# Mutating a nanobody against a Desulfosporinosus nucleotidyltransferase

The starting design is a 118-residue nanobody (VHH) with no reliably predicted position on its target, a putative nucleotidyltransferase from Desulfosporinosus. Every structure and binding effect described here is computed, not measured.

Target sequence: MHTPTTINIIVALLANKAKEIASDKLVKVILYGSYARGDYEEWSDIDVMVLVNGDDQTTKLFEQELWKYCNDLELNYDVVLSVIVKDYNHFQNWKNVLPFYANVQNEGVVVNA

Starting design: QVQLVEYGGGSVQAGGYLRLSCVASGSRLKLYDVGWYRQAPGKERELVASITRGGSTNYADSVKGRFTISRDNAKNTVYLQMNSLKPEDTAVYYCAAWRKSRPGLNYWGQGTQVTVSS

Predicted starting complex, target first:
Amino acid sequence: MHTPTTINIIVALLANKAKEIASDKLVKVILYGSYARGDYEEWSDIDVMVLVNGDDQTTKLFEQELWKYCNDLELNYDVVLSVIVKDYNHFQNWKNVLPFYANVQNEGVVVNA
Amino acid sequence: QVQLVEYGGGSVQAGGYLRLSCVASGSRLKLYDVGWYRQAPGKERELVASITRGGSTNYADSVKGRFTISRDNAKNTVYLQMNSLKPEDTAVYYCAAWRKSRPGLNYWGQGTQVTVSS
Repeated sequence: MHTPTTINIIVALLANKAKEIASDKLVKVILYGSYARGDYEEWSDIDVMVLVNGDDQTTKLFEQELWKYCNDLELNYDVVLSVIVKDYNHFQNWKNVLPFYANVQNEGVVVNA
Repeated sequence: QVQLVEYGGGSVQAGGYLRLSCVASGSRLKLYDVGWYRQAPGKERELVASITRGGSTNYADSVKGRFTISRDNAKNTVYLQMNSLKPEDTAVYYCAAWRKSRPGLNYWGQGTQVTVSS
């Protein structure tokens, strides 16, 4: 089972990579799910949403680049990462309607990049 | 870079057996659902067997009871044991890996030929 300090390091590395990929399009990085709630188990996914200013094609490109970096983090730290990239305006418009976005809004912890 | 390489293909007589291996590098295969596909000349690629990250297995009807998929996560390898082979099992066999959390991102091996003669 990974320590909170190790999880914070991994998420910070991921946030830094997201800034490298998306530059001025990055809006925020949100840790959600069991690690944000504090009820995670050993093989629980580290759930991260990356919010950017971008259309579907742009968010998919950023997501695929982040997934490549996630492979490295998973090898190095023996963790499971679930990272998705969404358009910030879309998230803001639907956060009270779509159950998944509502969960991210309610339980999420903003990670600075 | 995630890479998959298939081993163990070859030629056998009908009723024979072969064991295929799919060896991964560049990631831990334990994080993936893995499947064996096959493609015979002039036919579409079809799923033969799959094993989830959690170990649940599925098989095409044409191979149930004859083929067994298994994983050895310590060796970063997935196997396909093929028993009671028939000429219609002749195909190029491919392994593929995917994760439900990363839809659209699939990794494929280059394939290994299996030939079953009457």

Residues are numbered sequentially along each chain, not by an antibody scheme. Each trial mutates the best design so far, called the incumbent, in its binding loops, or CDRs.

Trial 1. The R102V variant should bind less tightly than the incumbent, the starting design. It trades a long, positive CDR3 side chain for a short, hydrophobic one. Neither design has a dependable pose, so contacts cannot explain the loss. Arg102 stays.

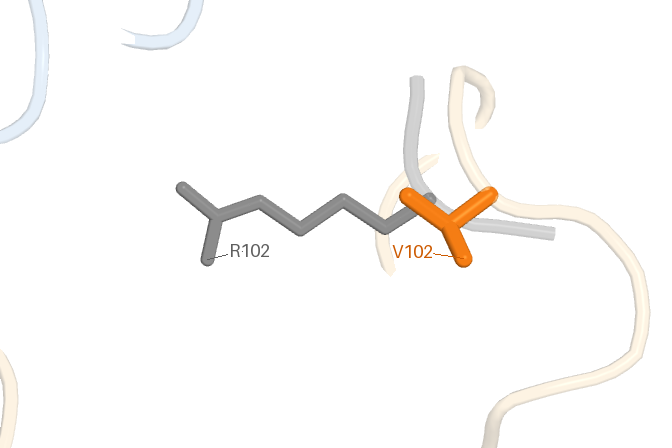
R102V, with the old binder laid onto the new pose, the old side chain gray and the new orange; target residues, blue in close-ups, are too distant to draw. Each close-up shows one of several predicted models, with close polar atoms joined by dashes; only those that persist from model to model count as bonds in the text.

Trial 2. Engineered into the incumbent, Y32T is predicted to leave binding about the same. CDR1 loses an aromatic ring but keeps a hydroxyl. Placement remains uncertain with either side chain, and the mutation is not kept.

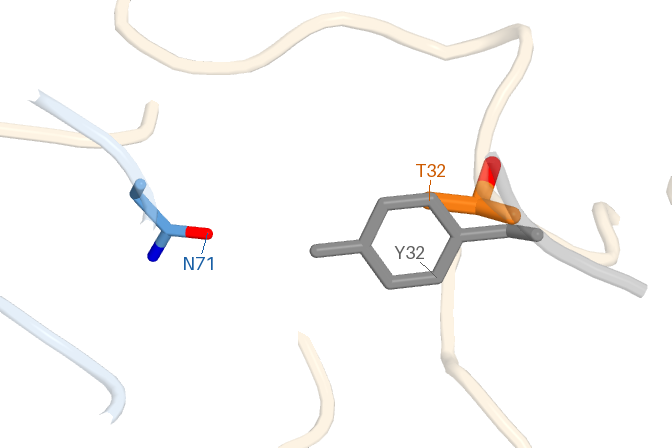
Y32T, shown with target Asn71.

Trial 3. Computationally, the binder carrying R102D binds less favorably than the incumbent. Reversing this CDR3 charge hurts, as removing it does, which suggests that arginine contributes something, although no trustworthy pose shows what. Arg102 stays again.

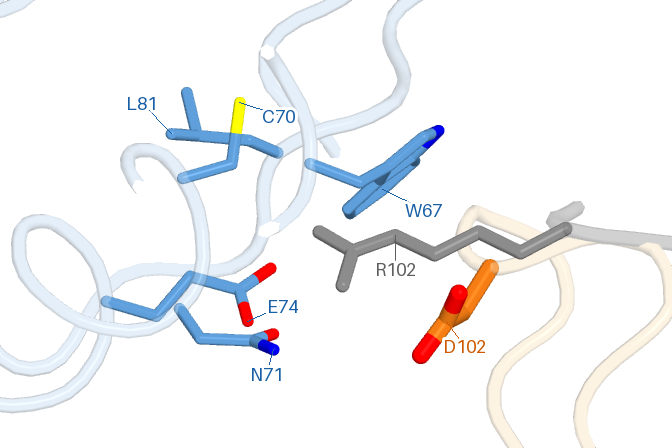
R102D, shown with target Trp67, Cys70, Asn71, Glu74 and Leu81.

Trial 4. R28W+L31D+Y32F+Y107P likely disfavors complex formation, according to the prediction. CDR1 loses a positive charge and a hydroxyl and gains an acid, while proline constrains the CDR3 backbone. With no settled pose and all the changes made together, none can be singled out. All are dropped.

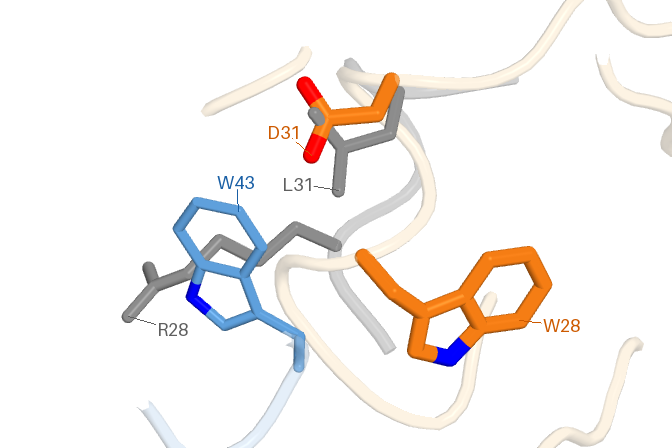
R28W+L31D, shown with target Trp43, the old binder laid onto the new pose.

Trial 5. The S27A variant should, by computation, bind far more tightly than the incumbent. A credible pose now emerges, with CDR1 Ala27 resting against Asn71 on a target helix. Alanine is serine without the hydroxyl, so it may be easier to bury there, or it may favor a better loop shape. The earlier pose is too uncertain to decide. This variant becomes the incumbent.

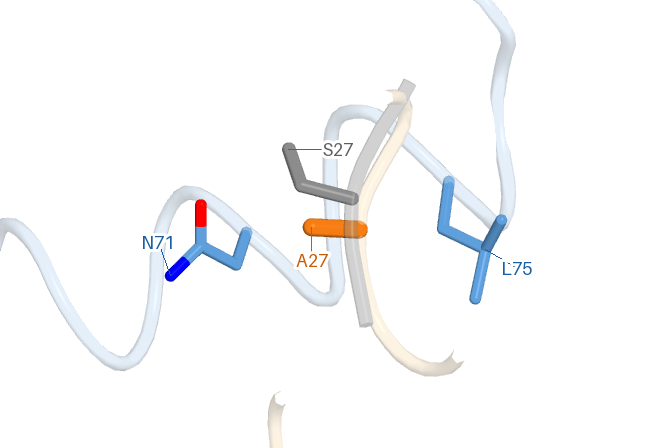
S27A, shown with target Asn71 and Leu75.

Trial 6. Engineered into the incumbent, Y32W+K100E+L105Y+Y107F greatly tightens predicted binding. In CDR3, Leu105 lies against target Trp67 and Lys68. Tyr105 keeps that packing and adds hydrogen bonds to target Asn71 and the Lys68 backbone, as suits a ring with a polar tip. The binder's Tyr32 and Tyr107 each hydrogen-bond to Asn71, whereas Trp32 and Phe107 only graze it. Binder position 100 makes no lasting contact as lysine or glutamate. Elsewhere, binder Arg99 gains a hydrogen bond to the target's Leu81 backbone, and binder Arg102 gains one to Asn71. Tyr105 is a tempting explanation, but the gain belongs to the whole set, which is carried forward.

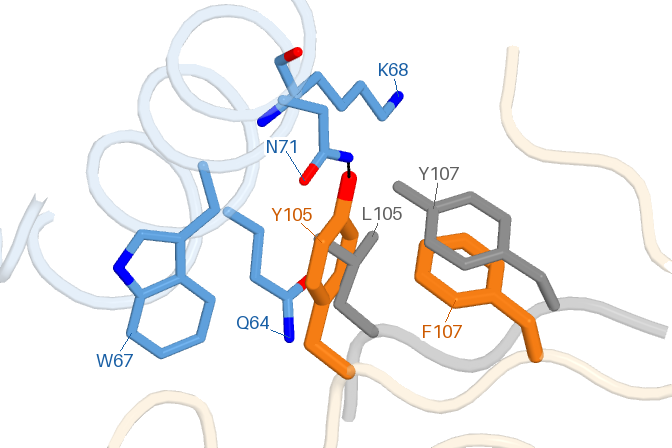
L105Y+Y107F, shown with target Gln64, Trp67, Lys68 and Asn71.

Trial 7. Computationally, the binder carrying W98F binds comparably to the incumbent. Neither aromatic side chain at this CDR3 position touches the target consistently, which may be why a smaller ring matters little. Trp98 stays.

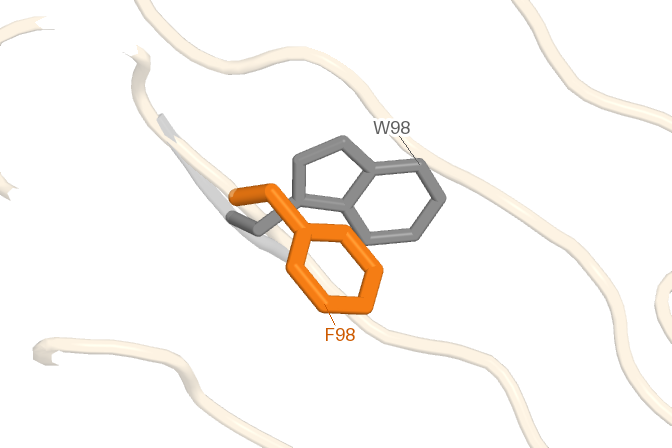
W98F, with no target residue near enough to draw.

Trial 8. S101K is predicted to leave complex formation essentially unaffected. In CDR3, Ser101 only brushes target Trp67, while the longer lysine forms a salt bridge with Asp45 in a target loop. The cost of desolvating the charges and ordering a flexible side chain may cancel the attraction. A new contact need not improve a design, and Ser101 stays.

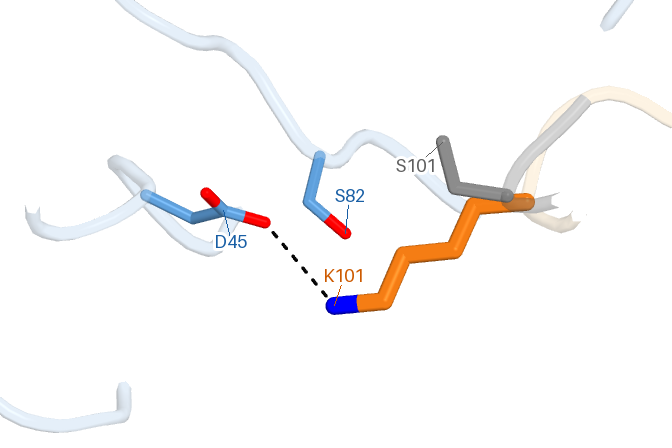
S101K, shown with target Asp45 and Ser82.

Trial 9. The A27S+R28I+E100P+Y105Q variant is expected to bind far less tightly than the incumbent. It can no longer be placed reliably. In the incumbent, CDR1 Arg28 lies along target Leu75 and Asp78, forms a salt bridge with Asp78 and hydrogen-bonds to the Glu74 and Leu75 backbone. An isoleucine side chain cannot supply those polar interactions. The set also removes the binder's Tyr105 ring from target Trp67 and Lys68, reverses the helpful S27A and puts proline at a CDR3 position without stable contacts. Any of these could contribute, and none is kept.

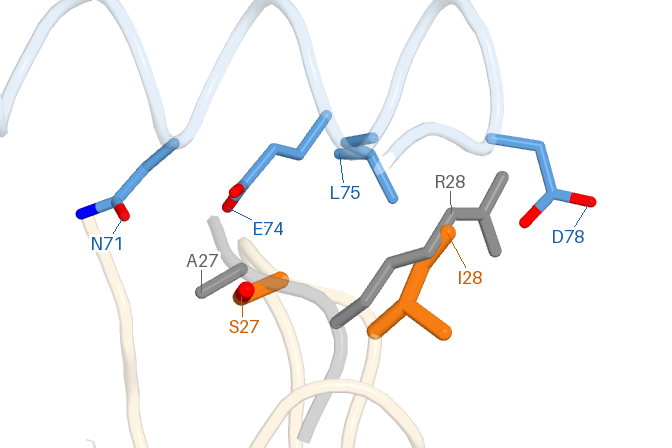
R28I+A27S, shown with target Asn71, Glu74, Leu75 and Asp78.

Trial 10. Engineered into the incumbent, L31K roughly preserves modelled binding. CDR1 Leu31 leans on target Glu74, while lysine lies against target Asp78 and Val80 and pairs with the Asp78 charge. Hydrogen bonds to the target backbone also shift: binder Arg102 gains one to Trp67, but Arg28 loses its bond to Glu74, and Arg99 and Arg102 lose theirs to Leu81. Gains and losses appear to balance, and Leu31 stays.

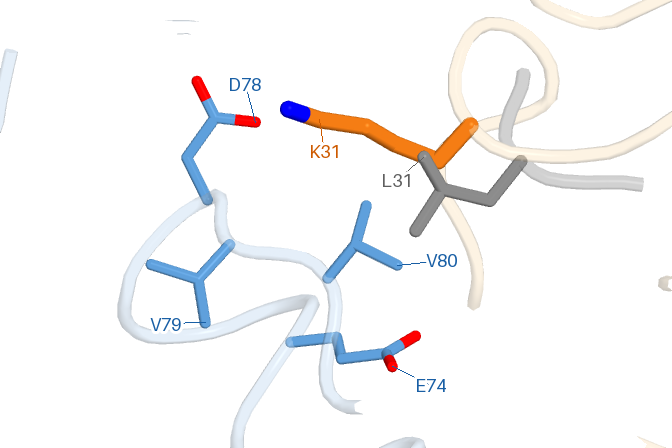
L31K, shown with target Glu74, Asp78, Val79 and Val80.

Trial 11. Computationally, the binder carrying R102L binds far less favorably than the incumbent. Its pose also becomes uncertain. Binder Arg102 rests against target Trp67, forms a salt bridge with Glu74 and hydrogen-bonds to Asn71 and the Leu81 backbone. Leucine could offer packing alone. Valine and aspartate also fare worse in the starting design, so the position seems to need arginine's combination of reach, positive charge and hydrogen-bond donors. Arg102 is retained.

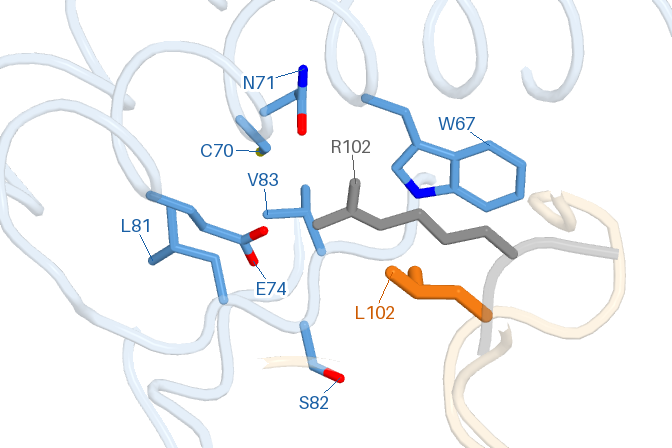
R102L, shown with target Trp67, Cys70, Asn71, Glu74, Leu81, Ser82 and Val83.

Trial 12. S101G likely leaves predicted complex formation unaffected. Glycine, like serine, makes only glancing contact with target Trp67. Together with the lysine result, this suggests that the side chain at binder position 101 matters little. The incumbent stands.

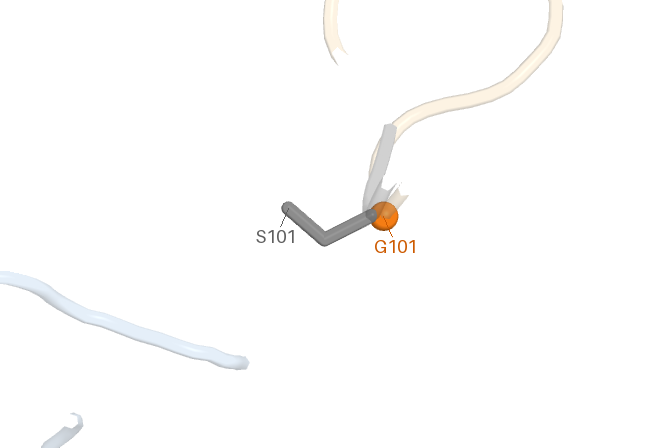
S101G, with no target residue near enough to draw.

Trial 13. The L31I+R99K+R102P+F107Q variant is expected to bind far less tightly than the incumbent. No dependable pose remains. The set replaces both CDR3 arginines that pair with target Glu74 and bond to the Leu81 backbone. It also alters binder Leu31, beside Glu74, and Phe107, at the edge of target Asn71. Losing Arg102 is a plausible cause given trial 11, but this trial cannot apportion blame. The set is dropped.

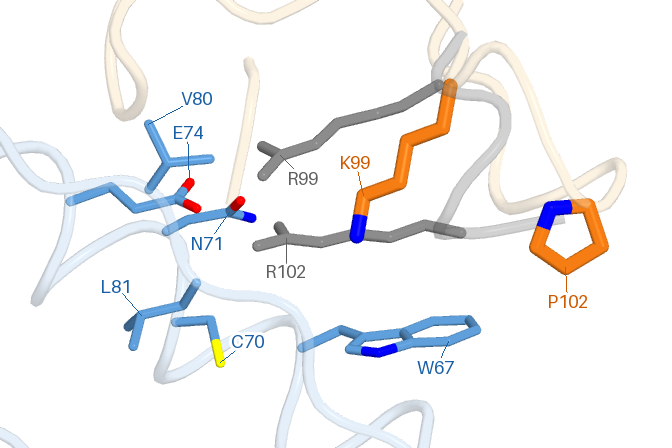
R102P+R99K, with the variant laid onto the earlier design's pose, shown with target Trp67, Cys70, Asn71, Glu74, Val80 and Leu81.

Trial 14. Engineered into the incumbent alone, L31I preserves predicted binding. Isoleucine keeps leucine's contact with target Glu74 and adds hydrophobic contact with Val80, while binder Tyr105 loses its hydrogen bond to the target's Lys68 backbone. This conservative swap is therefore unlikely to explain trial 13 by itself. Leu31 stays.

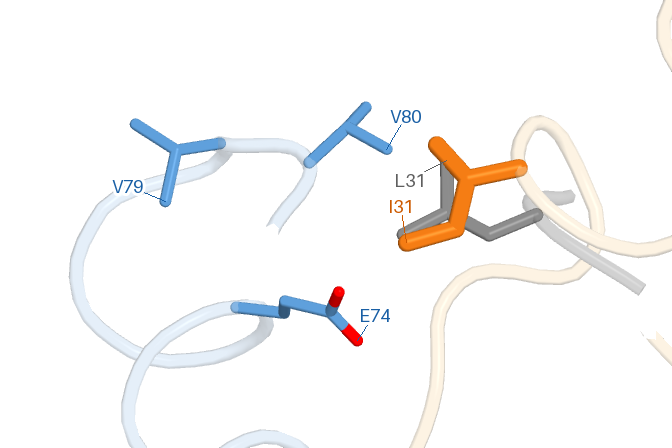
L31I, shown with target Glu74, Val79 and Val80.

Trial 15. Computationally, the binder carrying F107T binds less favorably than the incumbent. Phe107 only skims target Asn71, and threonine has no persistent contact. Farther away, binder Arg99 and Tyr105 lose their hydrogen bonds to the target backbone at Leu81 and Lys68, respectively. Each bond disappears without net cost in an earlier trial, so neither loss alone is a convincing cause. The ring may instead support the overall shape of CDR3. Phe107 stays.

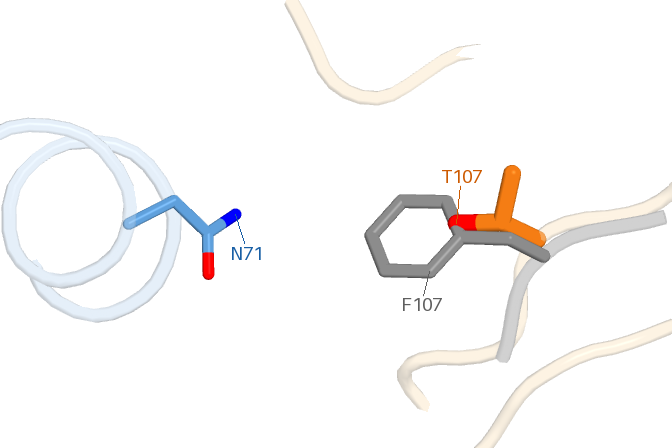
F107T, shown with target Asn71.

Trial 16. R99H is predicted to disfavor complex formation strongly. CDR3 Arg99 forms a salt bridge with target Glu74 and hydrogen-bonds to the Leu81 backbone, whereas histidine scarcely reaches Glu74, Val80 and Leu81. Binder Tyr105 also loses its bond to the target's Lys68 backbone. Histidine is shorter and mostly uncharged at neutral pH, so the missing salt bridge is the likeliest cause. Arg99 stays.

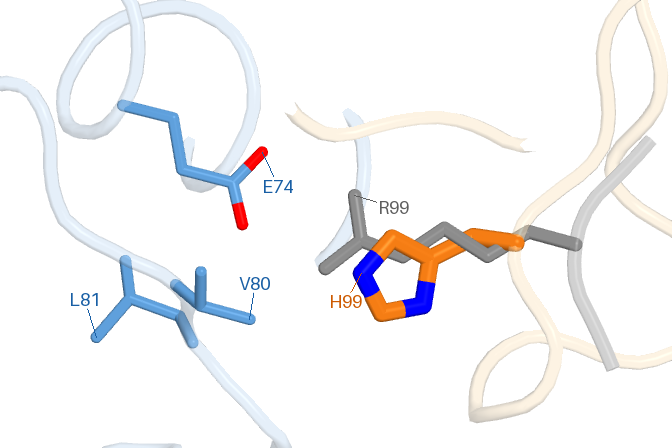
R99H, shown with target Glu74, Val80 and Leu81.

The best design overall is the incumbent from trial 6, carrying S27A+Y32W+K100E+L105Y+Y107F. It is predicted to bind far better than the starting design, with moderate confidence in the modelled interface.

Final design: QVQLVEYGGGSVQAGGYLRLSCVASGARLKLWDVGWYRQAPGKERELVASITRGGSTNYADSVKGRFTISRDNAKNTVYLQMNSLKPEDTAVYYCAAWRESRPGYNFWGQGTQVTVSS

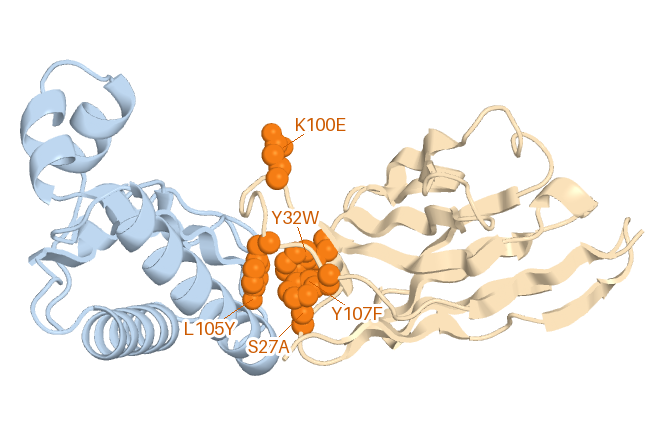
The whole final complex, with the target pale blue, the binder pale orange and the side chains that differ from the start as orange spheres.

The predictions favor a binder that brings long, positive side chains to the target's acidic Glu74 and Asp78 and donates hydrogen bonds to the nearby backbone. The evidence is clearest for binder Arg99 and Arg102, both paired with Glu74 and both costly to replace individually. Binder Arg28 and Lys30 pair with Asp78, and Lys30 also meets target Trp43, though neither is tested alone.

Along the target's helical Trp67, Lys68 and Asn71, the favored design combines packing with hydrogen bonds. Binder Tyr105 supplies both, although its benefit is known only as part of a set, while Pro103 touches Trp67 and framework Val2 touches Asn71. Alanine is strongly favored over serine at binder position 27, and phenylalanine over threonine at 107, despite their light contacts.

Binder positions 31, 98 and 101 tolerate the single mutations tried, but even new salt bridges from 31 and 101 bring no predicted gain. The predictions argue against shortening or neutralizing Arg99 and Arg102, placing an acid at 102, and stripping the ring from 107.